Editing a minibinder against the transcriptional regulator YqaF

The starting design is a helical minibinder of 74 residues. It sits against its target, the HTH-type transcriptional regulator YqaF, using its first helix, the end of its third helix, the loop that follows and the beginning of its fourth helix.

Target sequence, which may be one domain of the protein: MREWLKEIRISKNKTQAEVAESAGISANYYCYIETGARGKPLRQPTAKKIANVLGFDWTQFYKDDEPQKAR

Starting binder sequence: PSEEAMAVVRFFLENNPDVKEEAKKFSPGEMRAFQTLIGFYGMMAHETGDESLLSDENLKKVFSAFVEQLKLAQ

Predicted structure:
Amino acid sequence: MREWLKEIRISKNKTQAEVAESAGISANYYCYIETGARGKPLRQPTAKKIANVLGFDWTQFYKDDEPQKAR
Amino acid sequence: PSEEAMAVVRFFLENNPDVKEEAKKFSPGEMRAFQTLIGFYGMMAHETGDESLLSDENLKKVFSAFVEQLKLAQ
Repeated sequence: MREWLKEIRISKNKTQAEVAESAGISANYYCYIETGARGKPLRQPTAKKIANVLGFDWTQFYKDDEPQKAR
Repeated sequence: PSEEAMAVVRFFLENNPDVKEEAKKFSPGEMRAFQTLIGFYGMMAHETGDESLLSDENLKKVFSAFVEQLKLAQ
């Protein structure tokens, strides 16, 4: 589970379906990504789409750590 | 089945009520088999970048084929 990603999404008051639609990916695939194990590789174009929609640095997907401290 | 597979199946069924009603007929073992199958599609989508493998359209086709296989096993 990518808890850091879920926390960002909830903080923006977005559903999984809303994020997926804005990112141009399938909602089922976004669900797969958000539920995915921490550190599991994600293709960079997909990471960039999600990060752009939610307003965070796409490299967060590759850090294996807790979310960055508050902005 | 993986956490991802179980979550995707739950999400897919919640967004597709007609499919959900048919899935209620599954035994626990049949549900686990379907979840495992969807996990394979999720792994393929993730590894290849072809996220359409997890589209509602494709998962409905996968669901229909899975149900047909259950009927043939009876």

All structures here are computed, and each outcome reflects a prediction model's rating of the interface rather than a measurement.

The site centres on a helical stretch of the target carrying A27, N28, Y29, C31, Y32 and T35. From the binder's first helix, E4 lies against target Y32, T35 and G36 and forms a salt bridge with target K40. Binder A7 touches target T35, binder V8 meets target C31 and Y32, and binder F11 covers target Q16, A27, N28 and C31.

In the third helix, binder A45 rests on target Y29. Binder H46 hydrogen-bonds to that tyrosine and to the backbone of target P41, while the backbone of binder E47 bonds to target R43. In the loop, binder E51 lies on target I25 and Y29, and binder L54 on target N28, Y29 and Y32. Binder D56 and L59, in the fourth helix, both meet target N28. Each candidate is made from the running best and compared with it, beginning with this design.

The first candidate, F11Q, gives a large predicted loss. The glutamine hydrogen-bonds to target N28 and the backbone of A27, but of the ring's packing it keeps only the contact with C31. Binder E51 also loses its bond to the backbone of target S26. The new hydrogen bonds apparently do not repay the lost nonpolar cover.

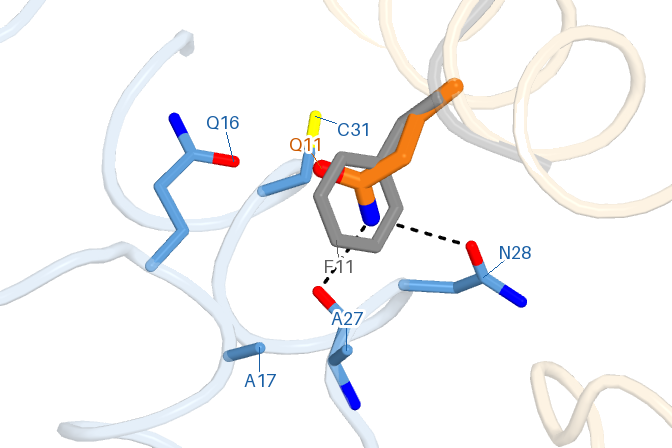
F11Q, with the old side chain in gray, the new one in orange, and target Q16, A17, A27, N28 and C31 in blue. In every panel, a dashed line is a polar contact in that particular model; a bond that most other predictions lack is treated as absent in the text.

S55F, in the binder's loop, comes out as a predicted loss. The serine only grazes target S26 and N28, whereas the phenylalanine settles against S26. That added contact does not explain the result, though a small polar residue may simply suit this loop better.

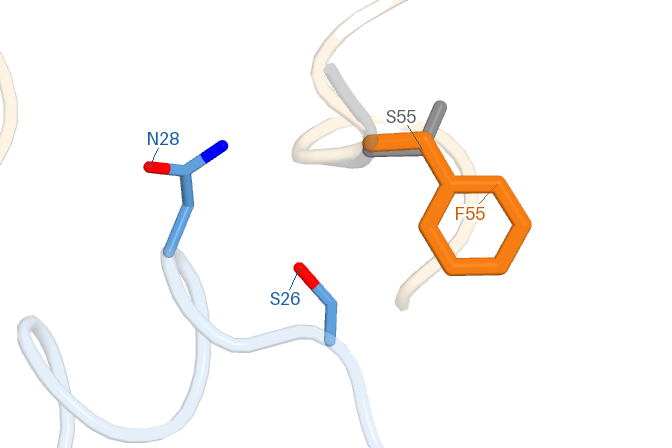
S55F beside target S26 and N28.

With D56Q, the model predicts a loss. The aspartate in the fourth helix hydrogen-bonds to target N28, and the longer, neutral glutamine hardly meets that residue. Being polar seems insufficient here, and the reach or charge of aspartate probably matters.

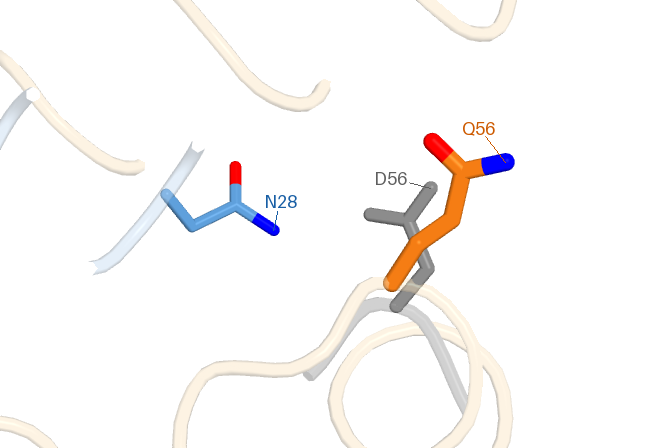
D56Q next to target N28.

E4F leads to a large predicted loss. The glutamate lay along target Y32, T35 and G36 and paired with K40, a salt bridge that phenylalanine cannot make. The model cannot place this candidate reliably, so its new contacts are unknown, and the missing charge is only one possible cause.

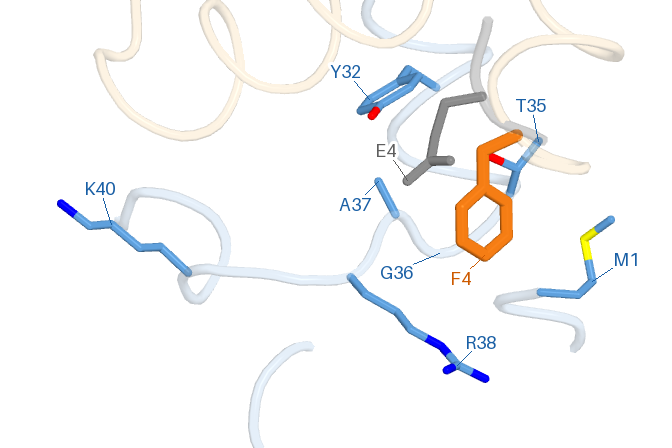
E4F with nearby target residues, including Y32, T35, G36 and K40.

F11N produces a predicted loss. Asparagine hydrogen-bonds to target N28 and still touches C31, but gives up the ring's packing against Q16, A27 and N28. The setback is smaller than with glutamine, yet both amides suggest that this position prefers a hydrophobic side chain.

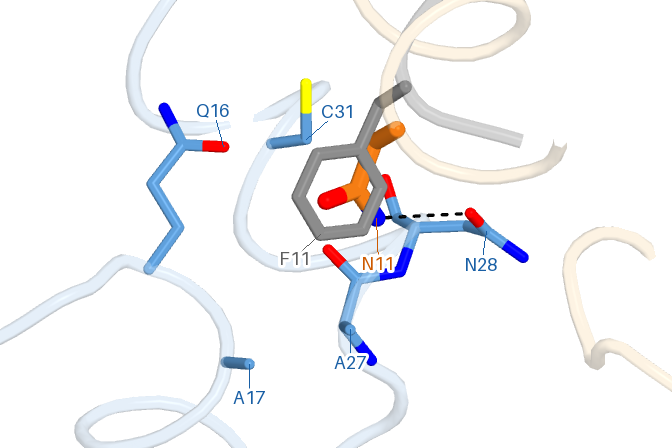
F11N among target Q16, A17, A27, N28 and C31.

V8T brings a predicted gain. Threonine is about the size of valine, with a hydroxyl in place of a methyl, and it lies against target N28 where valine met C31 and Y32. The third helix also engages further: the backbones of binder M43 and H46 bond to target Y32 and R43 respectively, and H46 leans on target Y29. The benefit may therefore come from how the whole binder seats. V8T is carried forward in the running best.

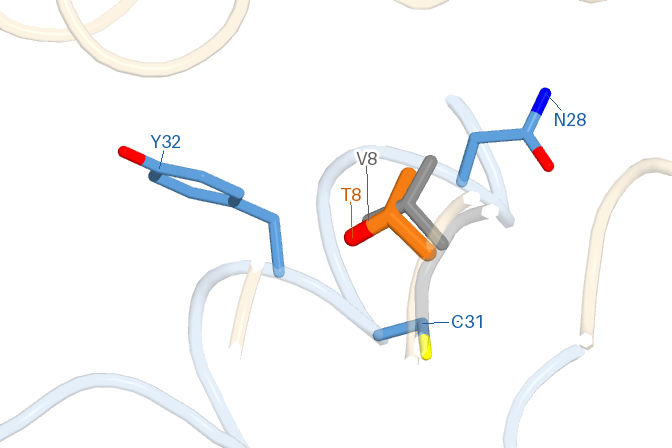
V8T with target N28, C31 and Y32.

For L54M, in the loop, the result is a predicted gain. Methionine keeps the leucine's packing against target N28, Y29 and Y32, and its backbone now bonds to target S26 as well as N28. Elsewhere, the backbone of binder G39 bonds to target Y32, and binder H46 picks up packing against target P41. A flexible, unbranched side chain plausibly lets the loop fit more closely. The running best now holds V8T + L54M.

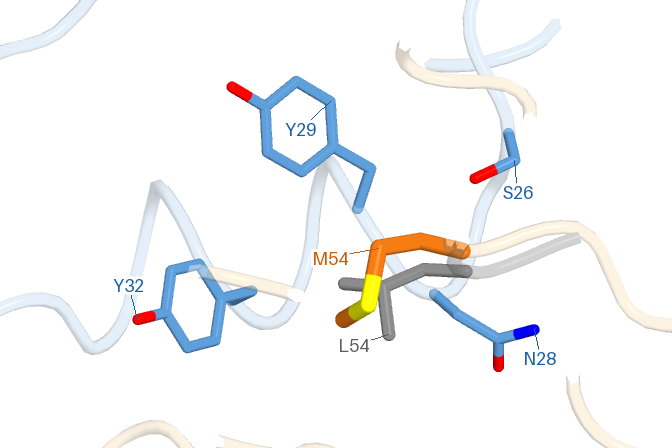
L54M against target S26, N28, Y29 and Y32.

A45Y shows a large predicted loss. The alanine's methyl rests directly on target Y29, and with tyrosine in its place no dependable binding arrangement emerges. A likely reading is that the third helix has no room for a ring here.

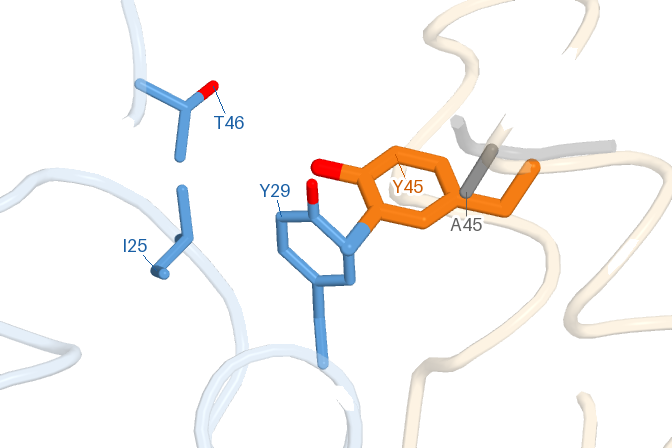
A45Y near target I25, Y29 and T46.

L59Y, in the fourth helix, also yields a large predicted loss. Tyrosine touches target N28 as leucine did, but other contacts suffer. Binder F12, which lies against N28 in the running best, leaves it, and the backbone bonds from binder M43 and H46 to target Y32 and R43 disappear. The larger side chain seems to disturb the fit well beyond its own position.

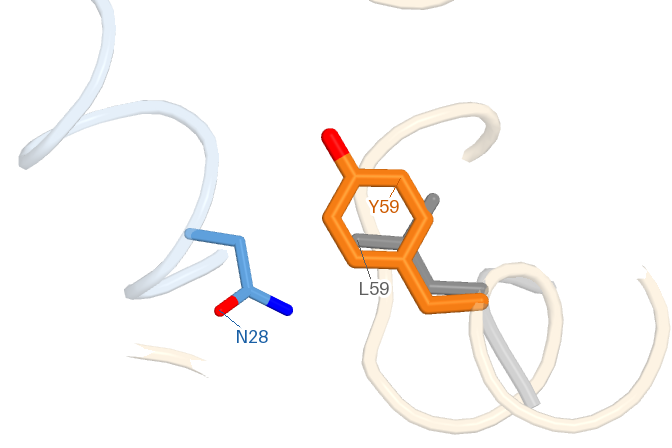
L59Y beside target N28.

The pair H46N + D56N gives a large predicted loss. Binder N46 bonds to the backbone of target P41 and R43, but lacks the histidine's bond to Y29 and its packing against Y29, Y32 and P41. Binder N56 only brushes target N28, with no hydrogen bond. Also gone are the salt bridge from binder E4 to target K40 and the contacts of binder F12 and M43. Neither edit is tested alone, although the change at position 56 resembles that seen with D56Q.

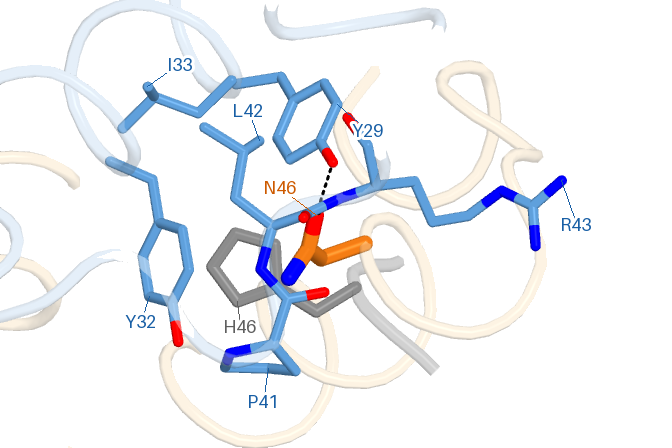
H46N with target Y29, Y32, I33, P41, L42 and R43.

E4P + M54Y results in a large predicted loss. Proline still lies against target Y32, T35 and G36, but it cannot pair with K40 and may strain the first helix. Tyrosine reproduces the methionine's contacts. Binder H46 and E47 gain contacts with target K40, while H46 loses its packing against target Y32 and its bond to P41, and binder G39 loses its bond to Y32. Either edit, or both, could be responsible.

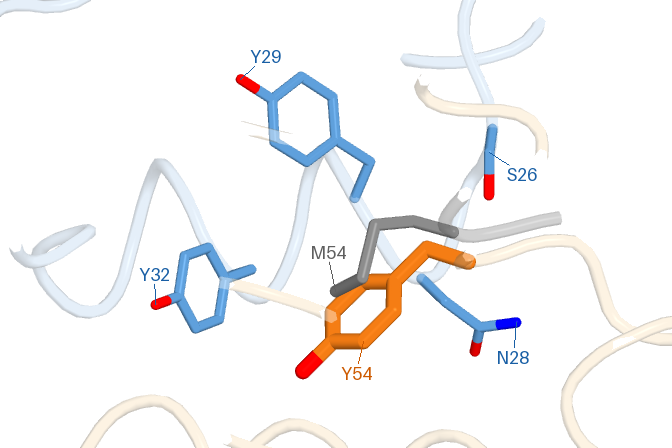
M54Y against target S26, N28, Y29 and Y32.

For E47Q + L59P, the prediction is a large loss. Binder E47 had bonded to target R43 through its backbone, and binder L59 had rested on target N28, but the new complex is too uncertain for its contacts to be read. Glutamine could in principle keep a backbone bond, whereas proline tends to break helices. That makes L59P a suspect without isolating it.

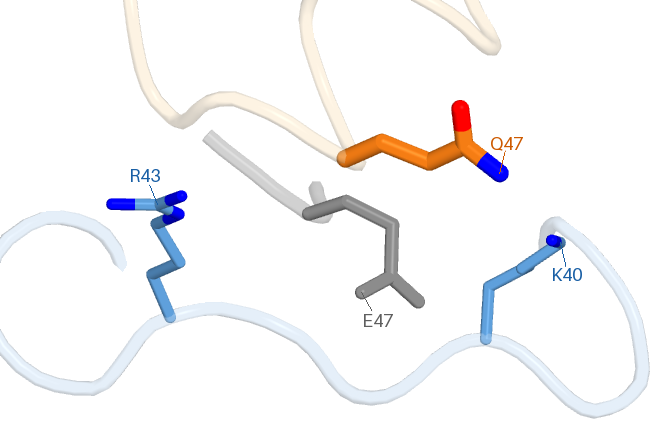
E47Q near target K40 and R43.

D56F registers a large predicted loss. A phenyl ring cannot replace the aspartate's hydrogen bond to target N28, and the model finds no convincing placement for the binder. Together with the earlier edits at this position, it points to a preference for a short, charged hydrogen-bond acceptor.

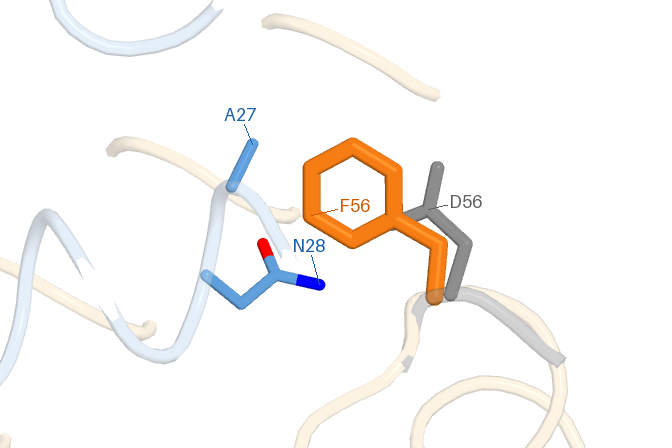
D56F, laid onto the earlier design's pose, with target A27 and N28.

F11N + M54L comes out as a large predicted loss. Binder N11 again trades broad packing for a hydrogen bond to target N28, keeping its contact with C31. Restoring leucine at position 54 is accompanied by loss of the backbone bond to target S26 and of the bond from binder G39 to target Y32. Binder F12 exchanges its packing against N28 for a backbone bond. Both residues were the less favored option in earlier single edits, so both probably contribute.

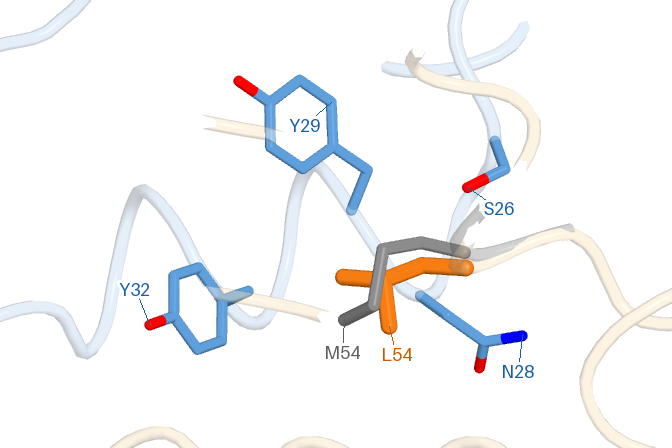
M54L with target S26, N28, Y29 and Y32.

S55L gives a predicted loss. Like phenylalanine before it, leucine turns the serine's glancing contact with target S26 into packing, and this time binder G39 loses its backbone bond to target Y32. Hydrophobic bulk at this loop position appears to cost more than the contact returns.

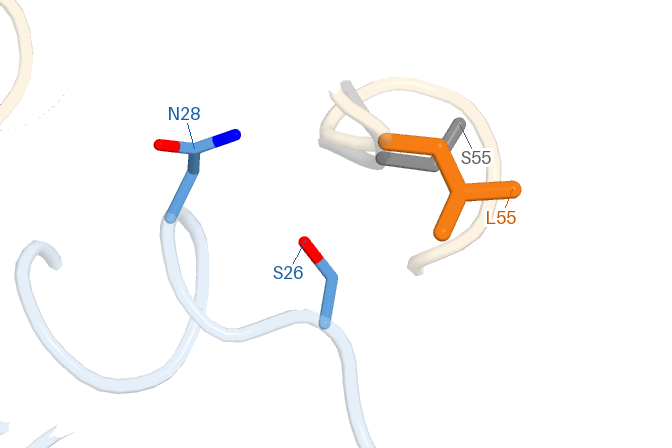
S55L beside target S26 and N28.

F11L + H46N produces a predicted gain. Binder L11 keeps hydrophobic contact with target A27 and C31 while letting go of Q16 and N28, and binder F12 also leaves N28. Binder N46 preserves the histidine's hydrogen bonds to target Y29 and the P41 backbone and still rests on P41, though the packing against Y29 and Y32 and the bond to R43 are gone.

These sparser contacts do not explain the gain, and neither edit can be credited alone. Still, N46 bonds to target Y29 here and did not alongside D56N, which shows how much an edit's modelled contacts can depend on the rest of the design. Both edits join the running best.

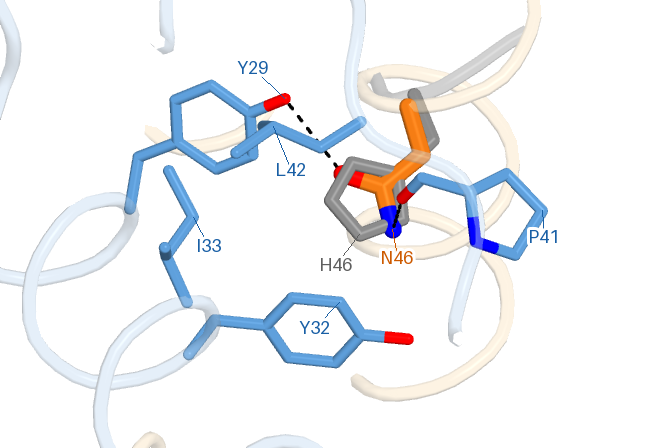
H46N among target Y29, Y32, I33, P41 and L42.

The best design overall is V8T + F11L + H46N + L54M, a large predicted gain over the start, with a confidently modelled interface.

Final binder sequence: PSEEAMATVRLFLENNPDVKEEAKKFSPGEMRAFQTLIGFYGMMANETGDESLMSDENLKKVFSAFVEQLKLAQ

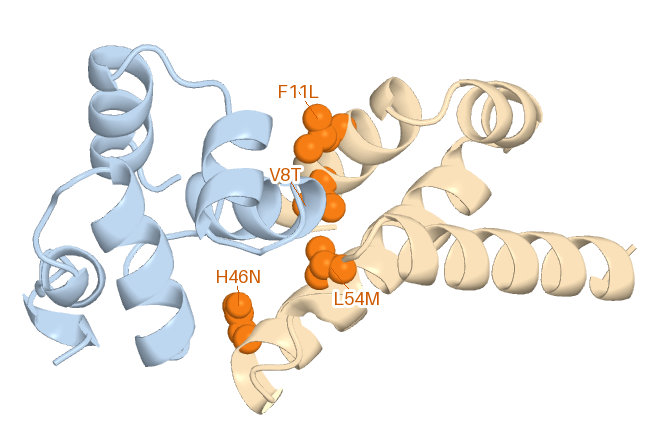
The whole final complex, with the target in pale blue, the binder in pale orange and the side chains that differ from the start as orange spheres.

The predictions favor a binder that surrounds target N28, Y29 and Y32 with modestly sized side chains and well-placed hydrogen bonds. On the binder's first helix, that means glutamate at position 4 to pair with target K40, threonine at 8 against target N28, and a hydrophobic residue such as leucine at 11 over target A27 and C31. On the third helix, they favor a small residue at 45 and a side chain at 46 that can bond to both target Y29 and the P41 backbone. The backbones of binder G39 and M43 should lie close enough to bond to target Y32, and that of binder E47 to target R43.

In the binder's loop and fourth helix, the preferred residues are methionine at 54 across target N28, Y29 and Y32, serine at 55, and aspartate at 56 and leucine at 59 against N28. Binder E51, never edited, ends up with a hydrogen bond to target T46 and a salt bridge to target K49. The predictions argue against amides at binder position 11, bulky hydrophobic residues at 55, and aromatic rings at 4, 45, 56 or 59. Prolines in the contacting helices also look unpromising, although they appear only alongside other edits.